Engineer: A phenylalanine from an early strand joins a site otherwise built from a later helix, loop and strand. Our target is a bacterial ABM domain-containing protein: MAVCTIFDMPGVSQAQYEAVCRDLNHGKLLTSLSDWPGGGILSHTSGPTPTGWRVIDVWESEEDFRRFGEMLGPLMQKHGFPNIQPQVFPVHNLVNRGVGQTR

The starting nanobody, numbered sequentially like the target, is: EVQLVESGGGLVEAGGSLRLSCVASGLDFDNSVMAWFRQVPGQEREFVSHIMSGNSFAYYADSVKGRFTISRDNAKNAMYLQMNELKPDDTAVYYCAANQINFNLSTKPEKYDFWGQGTQVTVSS

This is the structural model for those sequences.
């Protein structure tokens, strides 16, 4: 069952977010879904909020998210993220522009 | 000082049910990932289940999916494991575990900071 996760992270900066990304992708930022270790991510959105940083992800399954979370948690600690947990909910409907669609 | 206290273990016939409880003190329970592990003598502790705050995301080892249900009551600083359709292979000491690091979804026992004393579950054939 696909799940959506929302990290709403007060006080987190773009630099902290990017430091985690570089640790996940061998020093490089995450710019393609294939860059995520372990696979299973369907969508990634991140950006600043008035109070910090927000990430919204969609995963093919709960297990895909759990495996990624096992890697992500220690990296968040390493880079000084606040002690927060994401909101997680099942995906009822996911509509994206299709890859390779042209007209 | 963090304390985790398990209860509810016992002897039950195969096919039976038990409910384990874990009461926590001295930690930020609402922001902790709480977990159940089990151990058979001579073996490593085996992951059973864990749950994030708010009861919004629970995860289970394949061997217990559909039979066990983890839950938590943050007002009571308590976590529960409802164990149904018990099998002799479920015989083990069951441990409550927790950590307070950011968002830790590991299933490995060495990644958990705090542990209870354990409660024995014995399933007879």
């Amino acid at each position: 069952m696909a799940v959506c996760t929302i990290f709403d992270m007060p006080g987190v900066s773009q630099a902290q977010y990017e430091a985690v990304c570089r640790d996940l992708n061998h020093g490089k930022l995450l710019t393609s879904l294939s860059d995520w270790p372990g696979g299973g991510i369907l969508s990634h959105t991140s950006g600043p909020t008035p109070t910090g940083w927000r990430v919204i992800d969609v995963w093919e399954s709960e297990e895909d998210f759990r495996r990624f979370g096992e890697m992500l948690g220690p990296l968040m600690q390493k880079h000084g993220f606040p002690n927060i947990q994401p909101q997680v909910f099942p995906v009822h409907n996911l509509v994206n522009r299709g890859v390779g669609q042209t007209r | 000082e963090v304390q985790l206290v398990e209860s509810g273990g016992g002897l039950v016939e195969a096919g039976g049910s038990l409910r384990l409880s874990c009461v926590a003190s001295g930690l930020d329970f609402d922001n902790s990932v709480m977990a159940w592990f089990r151990q058979v003598p001579g073996q490593e502790r085996e992951f059973v289940s864990h749950i994030m705050s708010g009861n919004s995301f629970a995860y289970y080892a394949d061997s217990v999916k559909g039979r066990f249900t983890i839950s938590r009551d943050n007002a009571k600083n308590a976590m529960y494991l409802q164990m149904n359709e018990l099998k002799p292979d479920d015989t083990a000491v069951y441990y409550c575990a927790a950590n307070q690091i950011n968002f830790n979804l590991s299933t490995k026992p060495e990644k958990y900071d705090f542990w209870g004393q354990g409660t024995q579950v014995t399933v007879s054939s």

Analyst: That is the target's F7. Every structure and binding change here is computed, not measured.

Engineer: Substitutions are always in the binder. N31 in CDR1 and S53 in CDR2 hydrogen-bond to target Q85, while M52 lies against Q85 and P86. Do N31->Q, M52->H and S53->T together reduce the hold?

Analyst: Yes, the predicted hold is reduced. No reliable pose emerges. Larger or differently shaped residues may fit poorly around Q85, but none can be singled out.

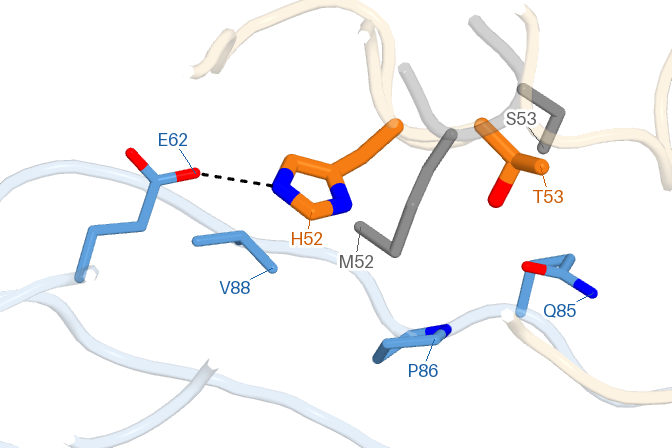
M52->H and S53->T near target E62, Q85, P86 and V88, with old side chains gray, new ones orange and target residues blue. The close-ups each come from a single predicted structure, whose polar contacts are dashed; the text goes by what most predictions agree on, which may be fewer bonds.

Engineer: S53 bonds to Q85 through both backbone and side chain. True or false: with S53->P alone, the nanobody binds less well.

Analyst: True, as modelled. Proline touches Q85 but loses the hydrogen bonds, probably because it has neither a backbone NH nor a hydroxyl.

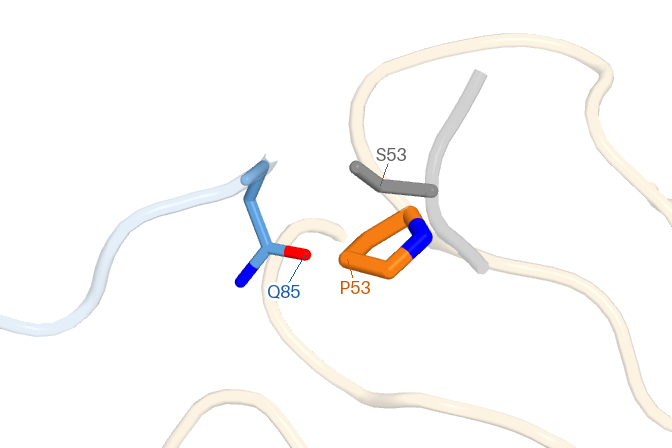
S53->P beside target Q85.

Engineer: Y59 in CDR2 bonds to target E63 and touches R66. F103 in CDR3 nestles among target F7, F65, G69, L72, G73, M76 and P86. What happens with Y59->E and F103->L?

Analyst: Predicted binding deteriorates sharply, with no dependable pose. Glutamate may repel E63, and leucine may underfill the hydrophobic pocket.

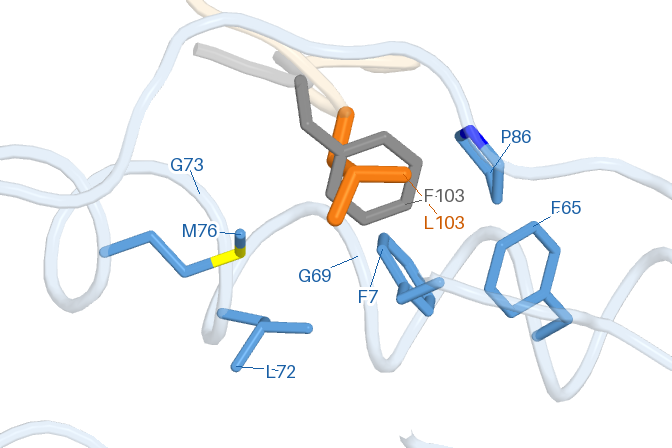
F103->L among target F7, F65, L72, M76 and P86.

Engineer: In CDR3, I101 touches target Q77, N102 bonds to N83's backbone, and T107 meets R66. Are I101->W, N102->F and T107->I likely to hurt?

Analyst: No, they are predicted to help, and this variant becomes the current lead. F102 spreads over target G73, M76, Q77, F81, P82 and N83, bonding to N83 through its own backbone. W101 only grazes Q77 and N83, and I107 stays on R66. Added nonpolar burial plausibly helps, though the three share the credit.

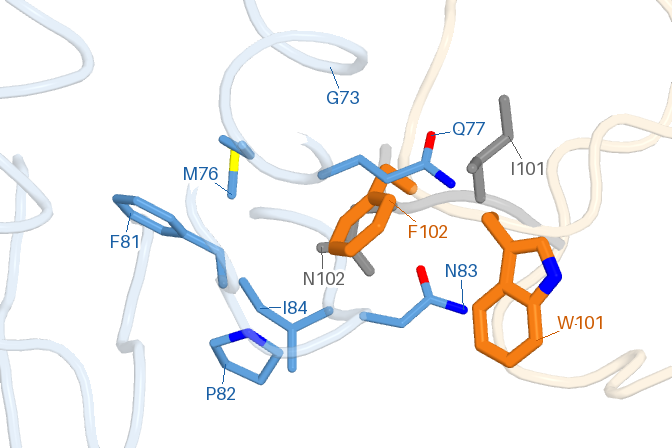
N102->F and I101->W near target M76, Q77, F81, P82 and N83.

Engineer: A58 in CDR2 makes no lasting target contact. What happens to affinity with A58->K?

Analyst: Predicted affinity rises, so K58 joins the current lead. It merely brushes target E62. Elsewhere, W101 gains a bond to G73's backbone and replaces F102 against M76. Charge attraction might contribute, but the contacts don't clearly explain the gain.

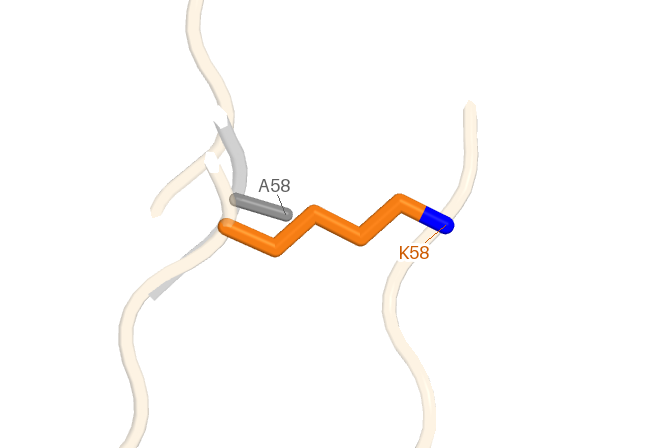
A58->K, with no target residue close enough to be drawn.

Engineer: Y59 still meets target E63 and R66, while N99 in CDR3 has no steady contact. With Y59->W and N99->D, does the binder hold on differently?

Analyst: Yes, it is expected to hold better, and both enter the current lead. W59 loses the hydrogen bond but covers E62, E63 and R66, while F102 gains target I84. D99 makes no steady contact. The broader ring may suit these long side chains, though its effect isn't isolated.

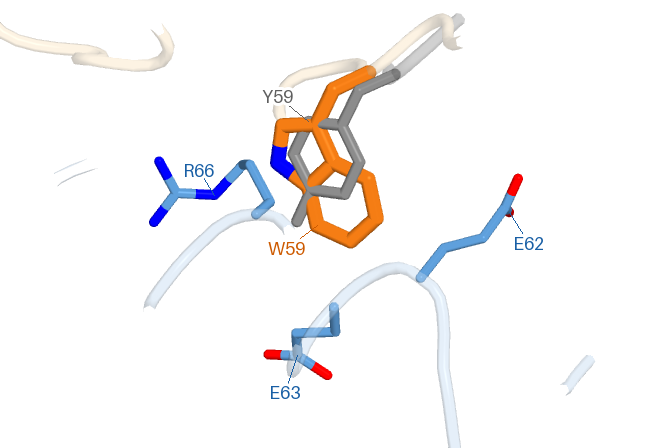
Y59->W against target E62, E63 and R66.

Engineer: F103 occupies its pocket, and L105 in CDR3 rests on target F65, R66 and G69, with a backbone bond to R66. Do F103->Y and L105->V reduce the hold?

Analyst: Yes, the modelled hold is greatly reduced, and the pose is uncertain. The pocket may not accommodate a hydroxyl, or valine may fall short of F65.

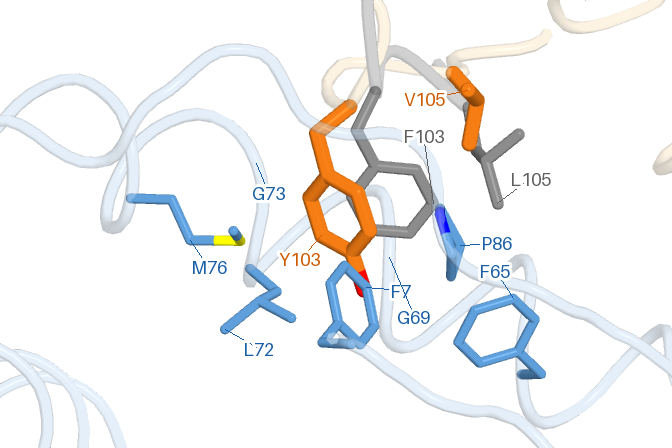
F103->Y and L105->V near target F7, F65, G69, L72 and M76.

Engineer: F57 in CDR2 contacts target E62, F65 and R66, and K108 in CDR3 skims E70. True or false: F57->Y with K108->L binds less well than the current lead.

Analyst: True, by prediction. Y57 keeps those contacts and adds V88, while L108 has no steady partner. Losing a positive charge near E70 might matter, as might burying a hydroxyl.

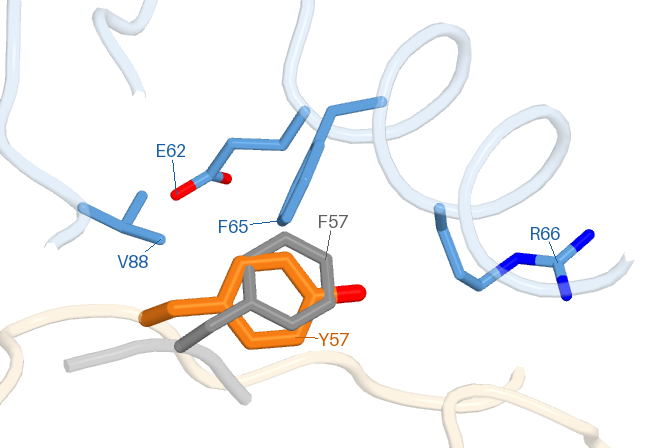
F57->Y beside target E62, F65, R66 and V88.

Engineer: V33 in CDR1 lightly touches target Q85, and L105 lies on F65, R66 and G69. What happens with V33->F and L105->N?

Analyst: Computed binding deteriorates greatly. N105 adds a bond to R66's backbone and touches E70, but leaves F65. F33 finds no steady contact. N31's bond to Q85 disappears, as do contacts from M52 to V88 and F103 to Q85. Lost hydrophobic packing or disruption by the bulky F33 could be responsible.

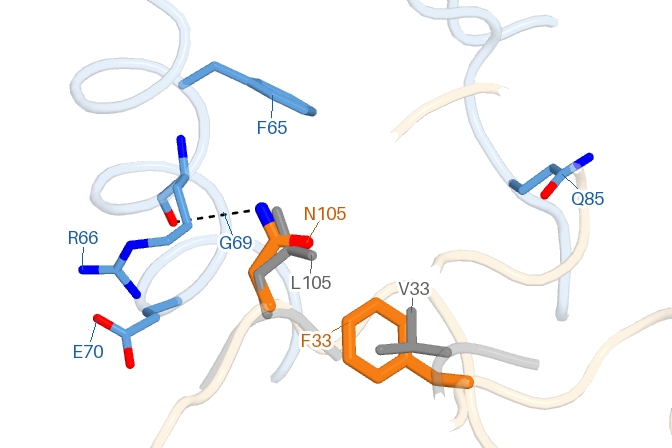
L105->N and V33->F near target F65, R66, G69, E70 and Q85.

Engineer: F103 reaches target F7 between the helix and P86. Is F103->R alone likely to hurt?

Analyst: Yes, the prediction is that it hurts badly. No credible pose remains, presumably because a charged group is costly to bury in a nonpolar pocket.

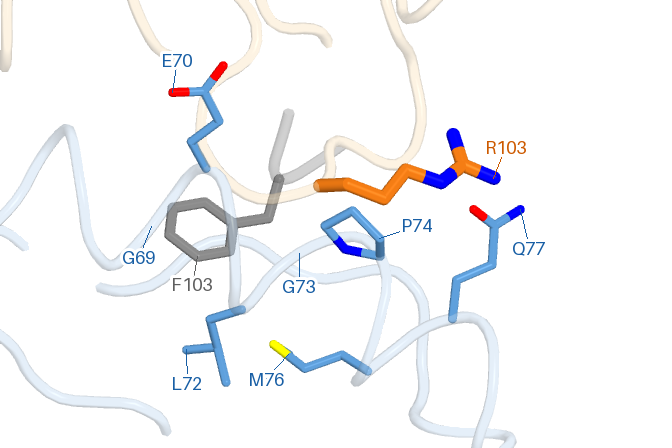
F103->R overlaid on the earlier design's pose, near target G69, E70, L72, G73 and M76.

Engineer: S56 in CDR2 grazes target V88, W59 covers E62, E63 and R66, and L105 meets F65, R66 and G69. What do S56->I, W59->E and L105->I do to affinity?

Analyst: Predicted affinity falls steeply, without a trustworthy pose. Glutamate again faces acidic neighbours, though either isoleucine could also fit badly.

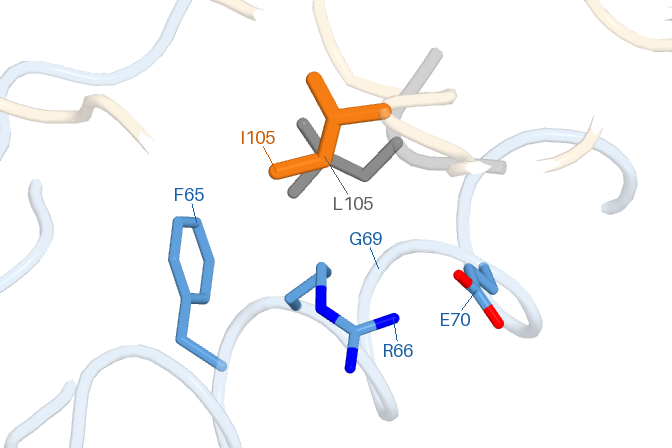
L105->I beside target F65, R66, G69 and E70.

Engineer: W101 contacts target G73, M76, Q77, P82 and N83. F103 fills its pocket, and I107 touches R66 and bonds to E70 through its backbone. Do W101->G, F103->L and I107->T change the hold?

Analyst: Yes, the modelled hold is much weaker. G101 only brushes N83, and T107 only brushes R66 and E70. L103 keeps F7, G69, L72 and P86 but loses F65, G73, M76 and Q85. F102 gains P82 but loses its bond to N83, and M52 leaves F65 and V88. Smaller side chains probably leave too much surface uncovered.

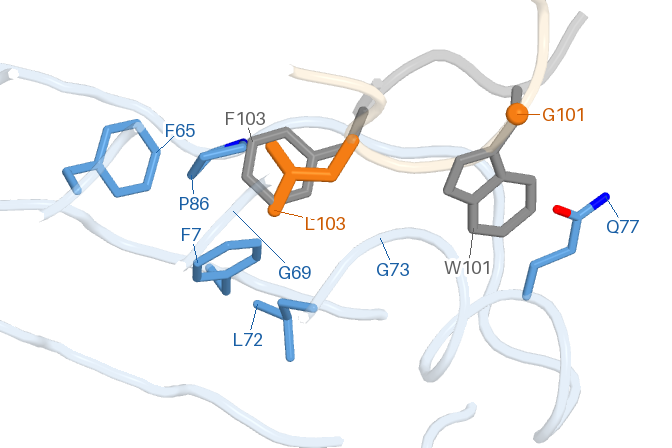
F103->L and W101->G near target F7, F65, L72, Q77 and P86.

Engineer: W59 lies across target E62, E63 and R66. Does W59->R reduce the hold?

Analyst: Yes, drastically in the prediction, with no settled pose. Charges of either sign have now fared poorly here, suggesting that the ring matters more than pairing with the glutamates.

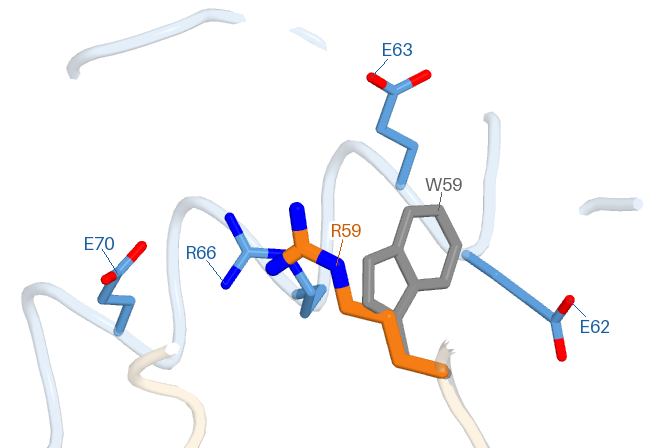
W59->R overlaid on the earlier design's pose, near target E62, E63, R66 and E70.

Engineer: F57 meets target E62, F65 and R66, while S106 in CDR3 hydrogen-bonds to E70. True or false: F57->D with S106->R binds less well.

Analyst: True, far less well as computed, and the pose is unresolved. Aspartate would replace a ring with negative charge beside E62, and arginine may be too bulky for serine's place.

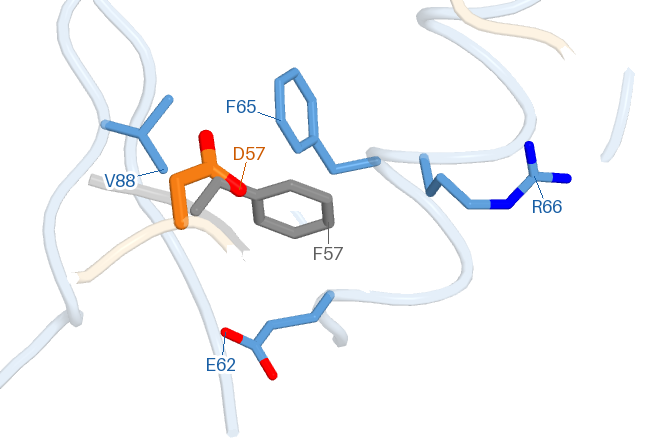
F57->D overlaid on the earlier design's pose, near target E62, F65, R66 and V88.

Engineer: M52 touches target F65, Q85, P86 and V88, and W59 covers E62, E63 and R66. What happens with M52->R and W59->R?

Analyst: Predicted binding deteriorates severely, with no convincing pose. M52's mostly nonpolar surroundings seem ill-suited to arginine, but W59->R alone already brings a large loss.

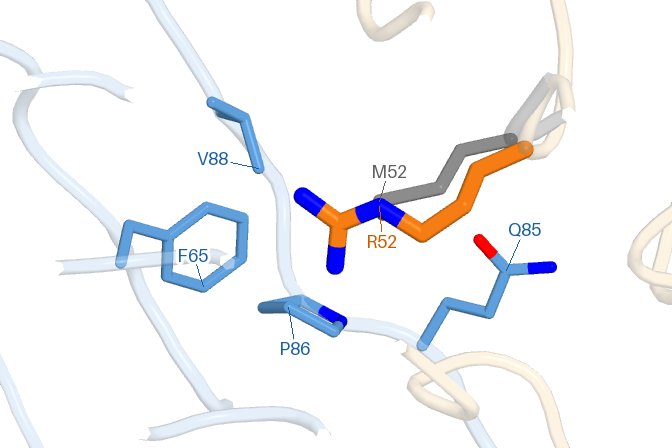
M52->R overlaid on the earlier design's pose, near target F65, Q85, P86 and V88.

Engineer: Is W59->L, at that same patch of E62, E63 and R66, likely to hurt?

Analyst: Yes, it is predicted to hurt a great deal. Leucine just skims R66, N31 loses its bond to Q85, and M52 loses F65 and V88. Hydrophobicity alone seems insufficient without a broad, flat ring.

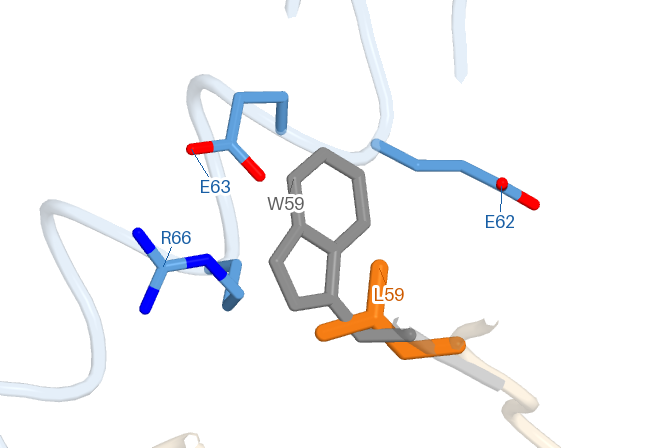
W59->L near target E62, E63 and R66.

Engineer: Which design comes out best?

Analyst: The current lead, carrying A58->K, Y59->W, N99->D, I101->W, N102->F and T107->I. It has a confidently modelled interface and is predicted to bind far better than the start: EVQLVESGGGLVEAGGSLRLSCVASGLDFDNSVMAWFRQVPGQEREFVSHIMSGNSFKWYADSVKGRFTISRDNAKNAMYLQMNELKPDDTAVYYCAADQWFFNLSIKPEKYDFWGQGTQVTVSS

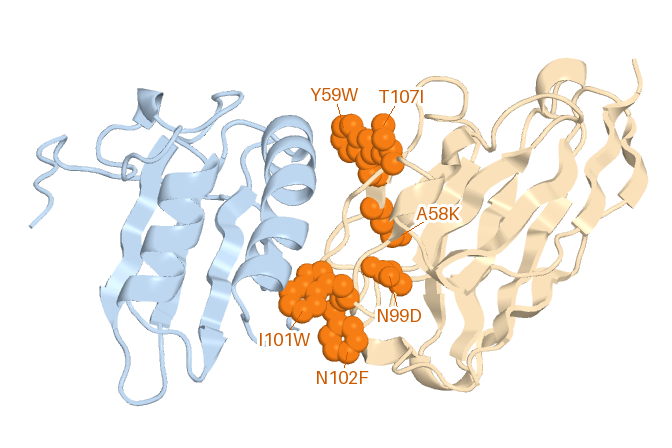
The final complex, with the target pale blue, the binder pale orange and side chains that differ from the start as orange spheres.

Engineer: What does this target want from a binder?

Analyst: The predictions favor aromatic coverage: F103 in the pocket around target F7, and a ring at binder position 59 over E62, E63 and R66. They favor W101 and F102, as part of a set with I107, along the target from G73 to Q85, and K58 for less clear reasons.

The binder's M52, F57 and L105 supply nonpolar contacts around target F65, while N31 and S53 hydrogen-bond to Q85 and S106 to E70. Support for keeping most of these comes from combined substitutions. The clearest things to avoid are proline at 53, arginine at 103, and trading the ring at 59 for a charged or smaller aliphatic side chain.